Side chains at the interface of a minibinder and a TetR family regulator

The target was a bacterial transcriptional regulator of the TetR family. Its binding site was a broad, mostly helical surface, with hydrophobic patches set among polar and charged side chains. The binder was an 81-residue minibinder that contacted it through two helices and a short C-terminal tail.

Target sequence: MDNKENTRNKIINVACELFLTKGYEETRISDIINRLDGLTKGAIYHYFESKEDIFNSVVNEIGNKNIQIFDEIKRDKSLNGVEKLIKIVKSSFGNENMETITYMSPNLLDNPKLLSAFIIEIRDITIPQYIQPIINEGIADGSIKTKYPNETSEMIAVLLNLWLNPLIFQSEQIKLSNKMKIVNMMLEKFGVKLFDEELISKIENQ

Starting binder sequence: ESVPELRFRYHKTIIFGMFEQFHKPLRKELRALKAELGVSDDEDDVDDSEEGKRRQAIVDKVLARLVKQAVMTLEWFFFFI

The two are predicted to dock like this:
């Protein structure tokens, strides 16, 4: 049986580990080979052209996991616009590992280039490709009520990805669960309740 | 430039920056674990005895857990809610 995909994934996983623990620049292809018993130098070049090619595959592996979830929700014809928005929110904030995620995460304010890249992705990808189409769908099907679809989309994106983001706004005195309640209050006039009581209670008890 | 290409370019920038942020704390935890277990931080100093292999297996298991937690954090980070 050809296990080419299994070997390729092993290389990506080892490379990811080494990039995280040694750093990208300090990691050599020989380090990857040495971690994979029975893999020759020639064999690794069967799968990848360079260290950068390996890194690009690591980027794809990490970045694509949630894209599939979002795309499936967008395509789900059984959901109206507001239901799609709620489901996206639940798949993120309902993550059972939120406490670990918060603990492991760097403070984005300590890295302005990283924070800038994150905000630019929200503006250039998240809003136009995901939030705005779902808001427009909700307006069309009557599940979301706003005269200002573009501004509503931007406000929701900012609230969810920046204001409610514990990697940006961290405080022991300001609770995420209370912010979620405030967002529900703010969006009531639009017909939108993003966070149900179960989710708010789950975040509160963390 | 297509949406998938643009998204990849932003993801690459963000993941590279996040890797640089994780590098030091993960390396610090790994060194502390190796010191606690008596495992050399020198990659060339391999103890291939049965006890050395057992200690290295413990290091490998904890490292895998830490890497999994870091990857999970990165995956959440691209959740553009």
């Amino acid at each position: 049986m050809d296990n080419k995909e299994n070997t390729r994934n092993k290389i990506i996983n080892v490379a990811c580990e080494l990039f995280l623990t040694k750093g990208y620049e300090e990691t050599r292809i020989s380090d990857i080979i040495n971690r994979l018993d029975g893999l020759t130098k020639g064999a690794i070049y069967h799968y990848f052209e360079s260290k950068e090619d390996i890194f690009n595959s690591v980027v794809n592996e990490i970045g694509n996991k949630n894209i599939q979830i979002f795309d499936e929700i967008k395509r789900d014809k059984s959901l109206n616009g507001v239901e799609k928005l709620i489901k996206i929110v639940k798949s993120s904030f309902g993550n059972e590992n939120m406490e670990t995620i918060t603990y492991m995460s760097p403070n984005l304010l300590d890295n302005p280039k990283l924070l800038s890249a994150f905000i630019i992705e929200i503006r250039d990808i998240t809003i136009p490709q995901y939030i705005q189409p779902i808001i427009n769908e909700g307006i069309a099907d009557g599940s979301i009520k706003t005269k200002y679809p573009n501004e509503t989309s931007e406000m929701i994106a900012v609230l969810l990805n920046l204001w409610l983001n514990p990697l940006i706004f961290q405080s022991e005195q300001i609770k995420l669960s209370n912010k979620m309640k405030i967002v529900n209050m703010m969006l009531e006039k639009f017909g939108v309740k993003l966070f149900d009581e179960e989710l708010i209670s789950k975040i509160e008890n963390q | 430039e297509s949406v998938p290409e643009l998204r990849f370019r932003y993801h690459k920038t963000i993941i590279f920056g996040m890797f640089e942020q994780f590098h030091k704390p993960l390396r610090k935890e790994l060194r502390a674990l190796k010191a606690e277990l008596g495992v050399s931080d020198d990659e060339d100093d391999v103890d291939d005895s049965e006890e050395g292999k057992r200690r290295q297996a413990i290091v490998d298991k904890v490292l895998a857990r830490l890497v999994k937690q870091a990857v999970m954090t990165l995956e959440w980070f691209f959740f553009f809610i």

All structures and binding outcomes described here were computed rather than measured. Each trial mutated the best design so far and was ranked against it, and mutations were carried forward only when they improved the prediction.

The first trial made F80M in the binder's tail, where phenylalanine only grazed target N161. Set against the starting design, the variant was predicted to be an equivalent binder. Methionine packed against target F93, L160 and N161 and formed a backbone hydrogen bond to N161. These added contacts brought no clear advantage, and F80 stayed.

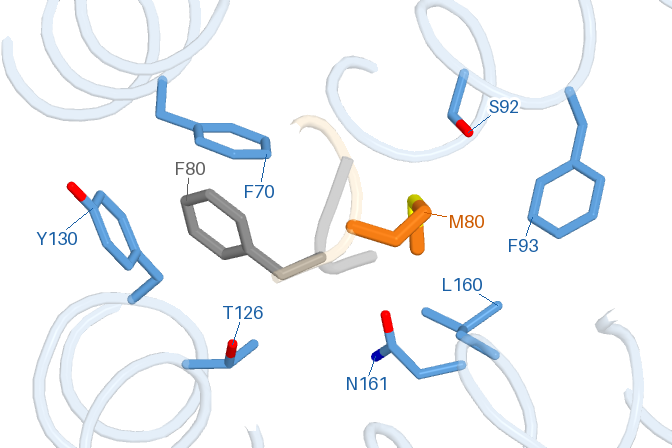
F80M is shown near target F93, L160 and N161, with the old side chain in gray, the new one in orange and target residues in blue. Dashes in these pictures mark polar contacts in a single prediction; a bond that most other predictions lack is treated as absent in the text.

Trial 2 made P25K in the binder's first helix, replacing a proline that had no steady contact with the target. The mutation helped predicted binding. Lysine lay against target Y103 and M104 and hydrogen-bonded to the backbone of Y103, while binder E29 also reached that tyrosine. The gain may have come from these contacts, from removing a proline that strained the helix, or from both. P25K was carried forward.

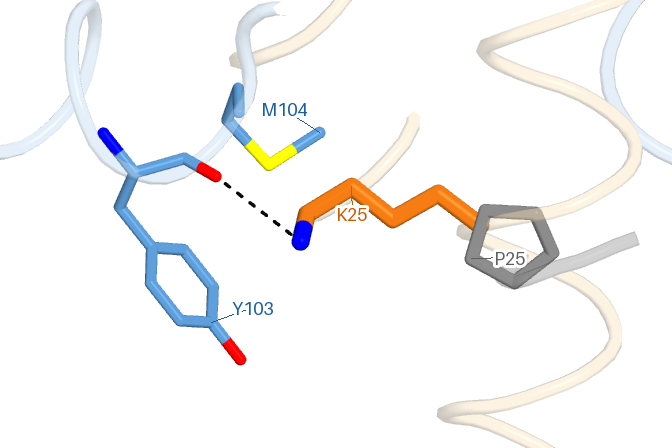
P25K is shown beside target Y103 and M104.

Trial 3 made L26V at the next position, where leucine rested on target L20. With valine, the modelled binder appeared to bind less tightly. The shorter side chain scarcely reached L20, and binder H23 lost its hydrogen bond to that residue's backbone. Valine was probably too short to fill this hydrophobic contact, and the leucine was retained.

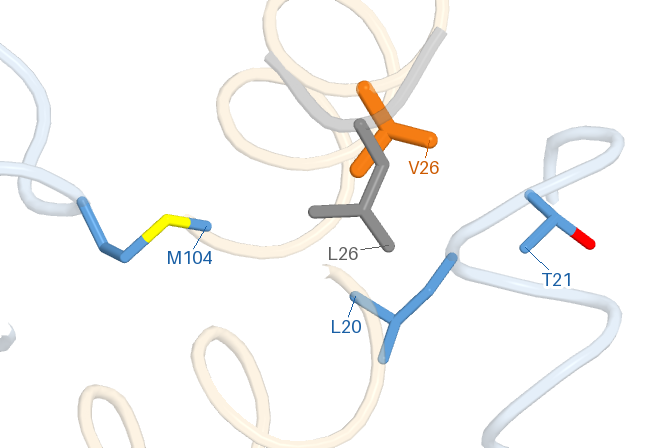
L26V is shown with target L20, T21 and M104.

Trial 4 made I81M at the binder's C terminus, where isoleucine packed against target F118 and E121 and made a backbone hydrogen bond to target T126. Predicted affinity was maintained. Methionine only brushed target F70, T126, Y130 and N161, which suggested that the isoleucine's contacts offered little net benefit. The mutation was not kept.

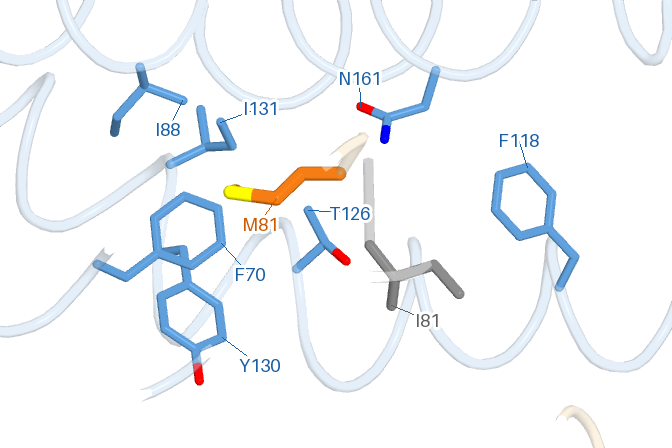
I81M is shown among target F70, F118, T126, Y130 and N161.

Trial 5 made F79M in the tail, where the ring lay against target N66, I69, F70, I88, S91 and S92. The variant was predicted to be on par with the best design so far. Methionine held only the contacts with N66, S91 and S92, so a flexible hydrophobic chain apparently sufficed here. F79 remained.

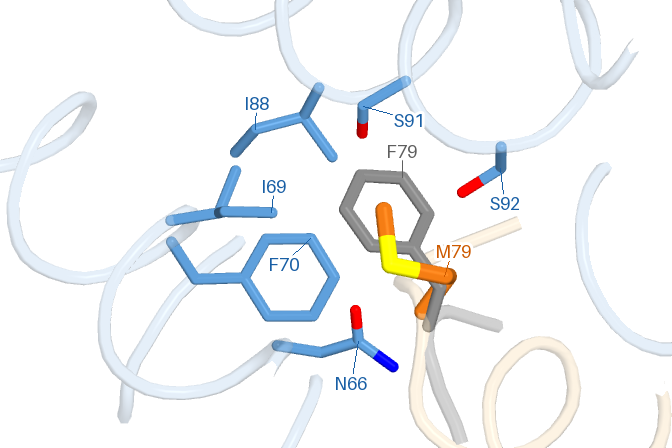
F79M is shown with target N66, I69, F70, I88, S91 and S92.

Trial 6 made F22S in the first helix, where phenylalanine bridged target L20 and M104. Compared with the best design so far, the variant was predicted to be a far weaker binder. Serine hardly touched either residue, and more distant contacts disappeared, including that of binder L6 with target I125. A small polar group probably left a gap between two hydrophobic side chains that the ring had covered. F22 was retained.

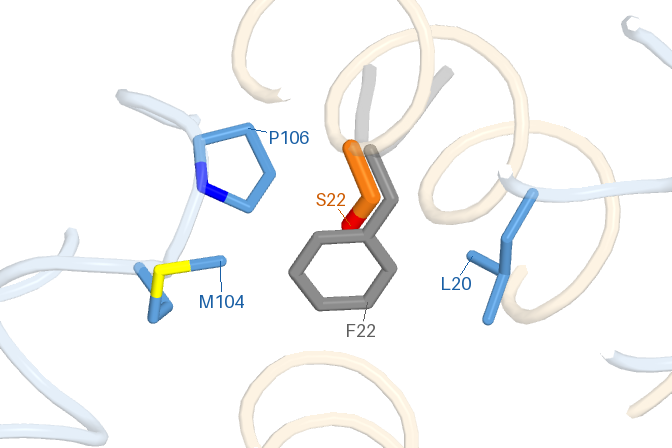
F22S is shown beside target L20, M104 and P106.

Trial 7 combined A70R in the second helix with F79W in the tail. Alanine had sat against target L20, and phenylalanine against the patch around target F70 and I88. Together the mutations hurt predicted binding, and both were dropped. Arginine contacted target M104 in place of L20, while tryptophan kept most of the old ring's partners but lost I88. A long charged residue may have fitted poorly in the alanine's small hydrophobic space, although neither mutation was tested alone.

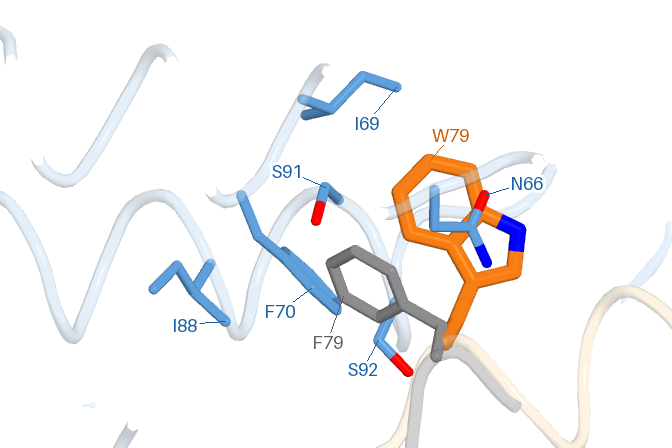
F79W is shown with target N66, I69, F70, I88, S91 and S92.

Trial 8 made L66M in the second helix, where leucine made only glancing contact with target M104. With methionine, the modelled binder appeared to bind just as tightly. The new side chain was equally loose against M104, as might be expected at the edge of an interface, and L66 stayed.

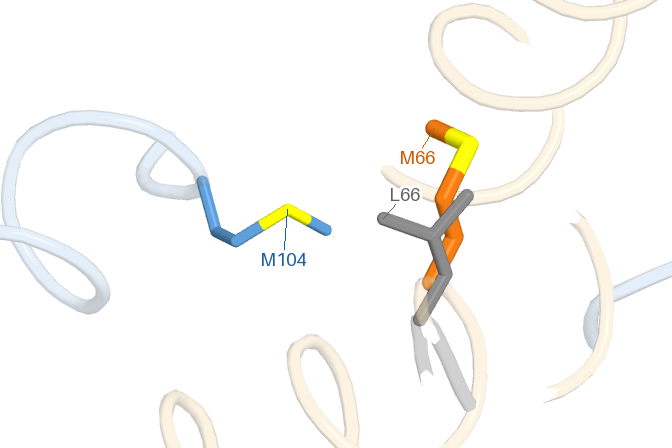
L66M is shown next to target M104.

Trial 9 made I81S, replacing the terminal isoleucine that lay against target F118 and E121. Predicted affinity increased. Serine hydrogen-bonded to E121, and binder R7 gained hydrogen bonds to target N64 and the backbone of target G63. A hydroxyl probably suited the nearby carboxylate better than a hydrophobic group did, which would also explain why methionine had offered nothing. I81S was carried forward alongside P25K.

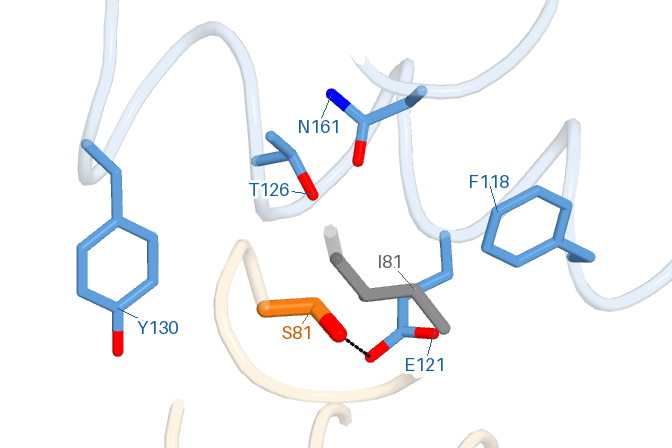
I81S is shown with target F118, E121, T126, Y130 and N161.

Trial 10 paired K12R with T13V in the first helix. Lysine formed a salt bridge with target E52, hydrogen-bonded to target N56 and lay across target F55 and V59, whereas threonine only skimmed target L114 and A117. The pair was predicted to bind about as well as the best design so far. Arginine reproduced the lysine's interactions, presumably because it is also long and positively charged, and valine stayed marginal beside A117. Neither was kept.

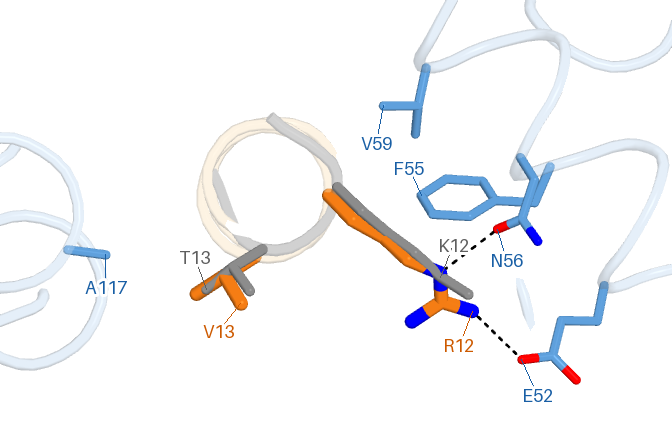
K12R and T13V are shown with target E52, F55, N56, V59 and A117.

Trial 11 made L66V, shortening the leucine that lightly touched target M104. Set against the best design so far, the variant was an equivalent binder in the prediction. Valine likewise grazed M104, while contacts shifted around binder M18, Q21 and K25. The position seemed indifferent to the choice among these hydrophobic residues, and leucine remained.

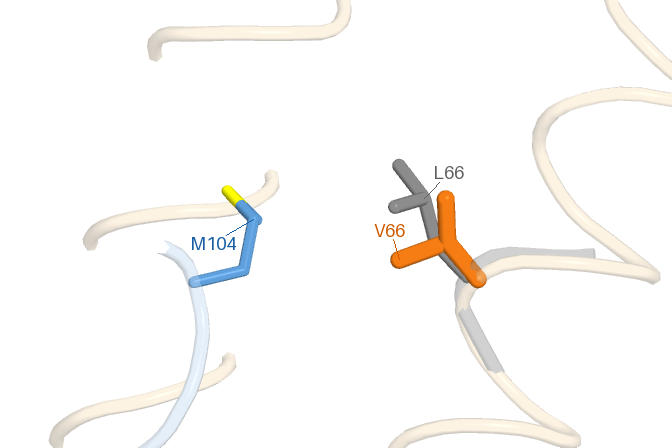
L66V is shown next to target M104.

Trial 12 combined Y10N in the first helix with Q69V in the second. Tyrosine covered target I120, E121 and I125 and hydrogen-bonded to target D124, while glutamine touched target T100 and M104. The combination hurt predicted binding and was set aside. Asparagine hydrogen-bonded to E121 and the backbone of target A117 but reached neither isoleucine, whereas valine kept the glutamine's partners. Lost aromatic packing was therefore the likelier cause, though the trial did not separate the two mutations.

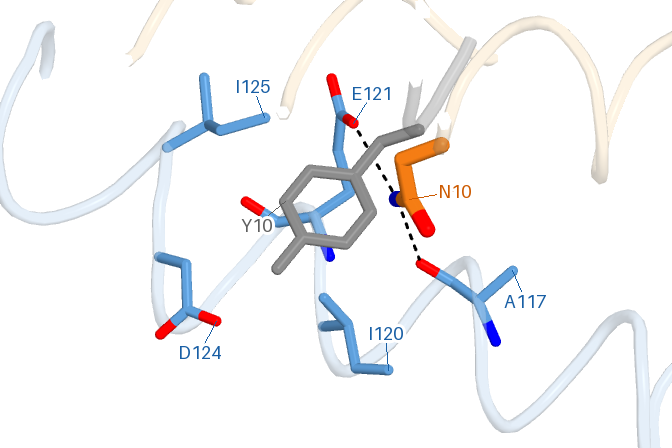
Y10N is shown with target A117, I120, E121, D124 and I125.

Trial 13 made I15F in the first helix, where isoleucine nestled against target F55, V59 and I62. With phenylalanine, the modelled binder appeared to bind less tightly. The ring kept V59 and I62 but lost F55, and binder R7 lost its hydrogen bonds to target G63 and N64. The larger residue may have displaced the helix from a patch that isoleucine already filled. I15 stayed.

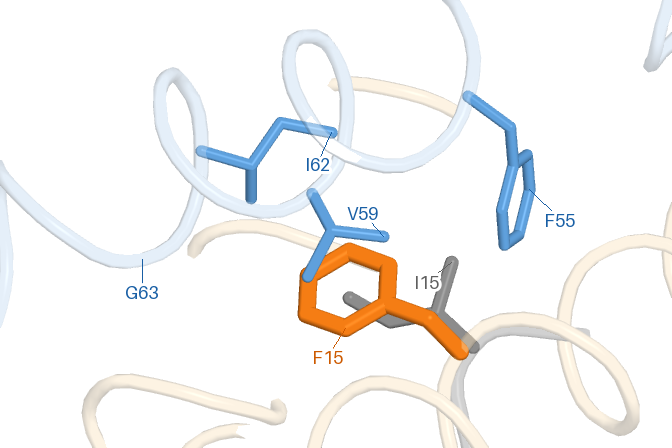
I15F is shown with target F55, V59, I62 and G63.

Trial 14 made the opposite exchange one position along, F16I, where the ring packed against target Y24 and F55. Predicted affinity decreased. Isoleucine held F55 but no longer touched Y24, suggesting that a ring was better shaped to span the two aromatic residues. F16 was retained.

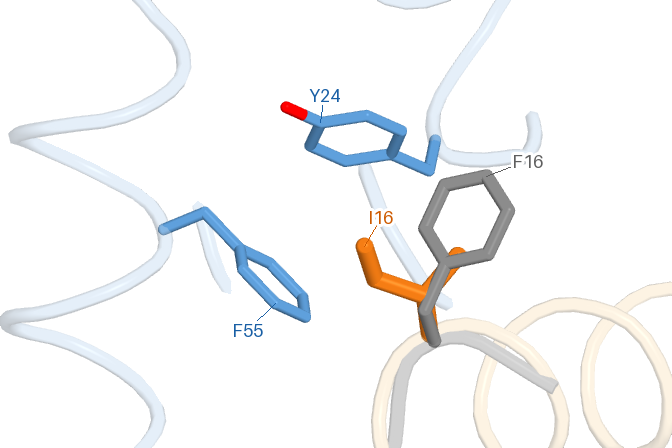
F16I is shown beside target Y24 and F55.

Trial 15 made L26V again, now in the design carrying I81S, where leucine only lightly touched target L20, T21 and M104. The variant was predicted to be a far poorer binder than the best design so far and was discarded. Valine lost the touch on M104, binder R7 lost its hydrogen bonds to target G63 and N64, and binder H11 came away from G63. Short reach was again a plausible cause, but the faint local contacts did not explain so large a drop.

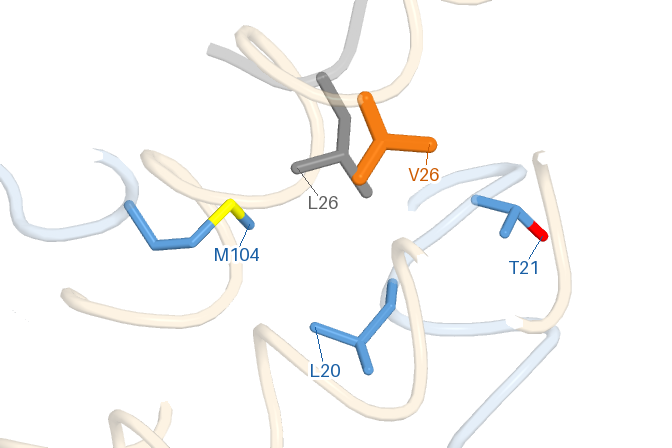
L26V is shown near target L20, T21 and M104.

Trial 16 combined T73Y and W76V in the second helix. Threonine touched target M104, while tryptophan packed among target F93, M98, I101 and P166 and hydrogen-bonded to the side chain and backbone of target S92. Against the best design so far, the variant was predicted to be a weaker binder. Tyrosine reached target I101, S105, P106 and L167, but valine contacted only target N97 and I101 and made no bonds to S92. Losing the indole probably outweighed anything the tyrosine added, although their separate effects were unknown. Neither was kept.

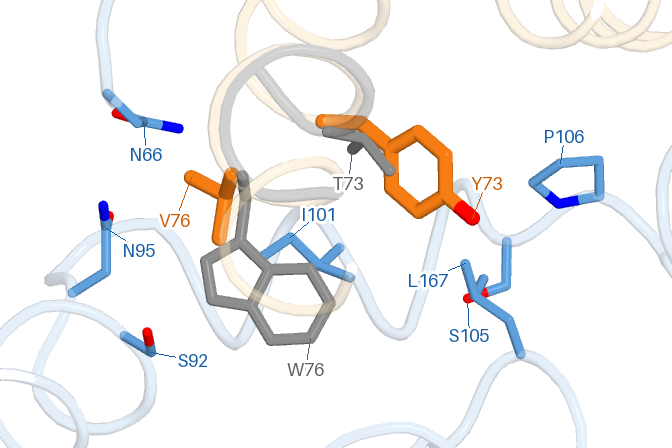
W76V and T73Y are shown with target S92, I101, S105, P106 and L167.

Trial 17 paired L26I in the first helix with L74M in the second. Binder L26 sat loosely by target L20, T21 and M104, and binder L74 rested on target I62. The pair helped predicted binding. Isoleucine packed against both L20 and M104, methionine kept the contact with I62, and binder Q21 gained a hydrogen bond to the backbone of target N107. Isoleucine is branched like valine but has an extra carbon, which may have supplied the reach that valine lacked. Neither mutation could be credited alone, and both were carried forward.

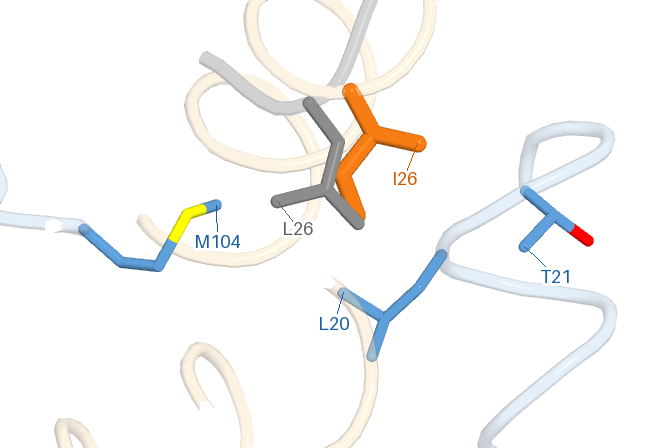
L26I is shown with target L20, T21 and M104.

Trial 18 made T73I in the second helix, where threonine now hydrogen-bonded to the backbone of target I101 and touched target M104 and L167. With isoleucine, the modelled binder appeared to bind just as tightly. The new side chain packed against target I101, M104, S105 and L167, so wider packing may have offset the lost hydrogen bond. T73 stayed.

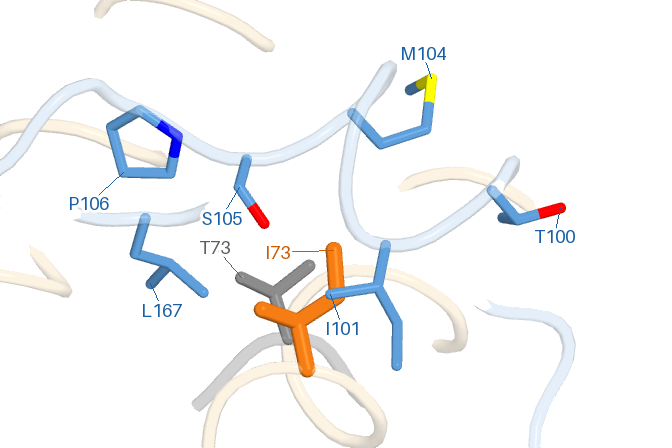
T73I is shown with target I101, M104, S105 and L167.

The best design overall carried P25K, L26I, L74M and I81S. It ranked far above the starting design in predicted binding, and its interface was modelled with confidence.

Final binder sequence: ESVPELRFRYHKTIIFGMFEQFHKKIRKELRALKAELGVSDDEDDVDDSEEGKRRQAIVDKVLARLVKQAVMTMEWFFFFS

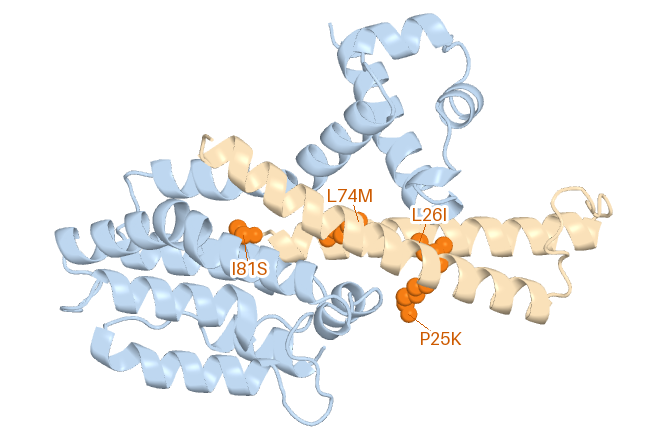
The whole final complex is shown with the target in pale blue, the binder in pale orange and the side chains that differ from the start as orange spheres.

Against this target, the predictions favored closely fitted hydrophobic side chains along the binder's first helix. These were an aromatic ring at position 22 across target L20 and M104, isoleucine or leucine at 26 beside it, isoleucine at 15 against target V59 and I62, and a ring at 16 against target Y24 and F55. Paired mutations suggested, less directly, keeping tyrosine at 10, a small residue at 70 and tryptophan at 76. Binder F19 and F77 also lay in hydrophobic patches but were never varied.

Polar residues were favored where they had a partner, with lysine in place of proline at binder position 25 near target Y103, and serine at 81 near target E121, although the serine's hydrogen bond did not persist in the final model. Either lysine or arginine served at 12 opposite target E52. Binder positions 13, 66, 73, 79 and 80 tolerated some hydrophobic replacements without gain, and 74 accommodated methionine. The predictions argued most strongly against a small polar residue at 22 and valine at 26, and also against enlarging position 15 to a ring or removing the ring at 16.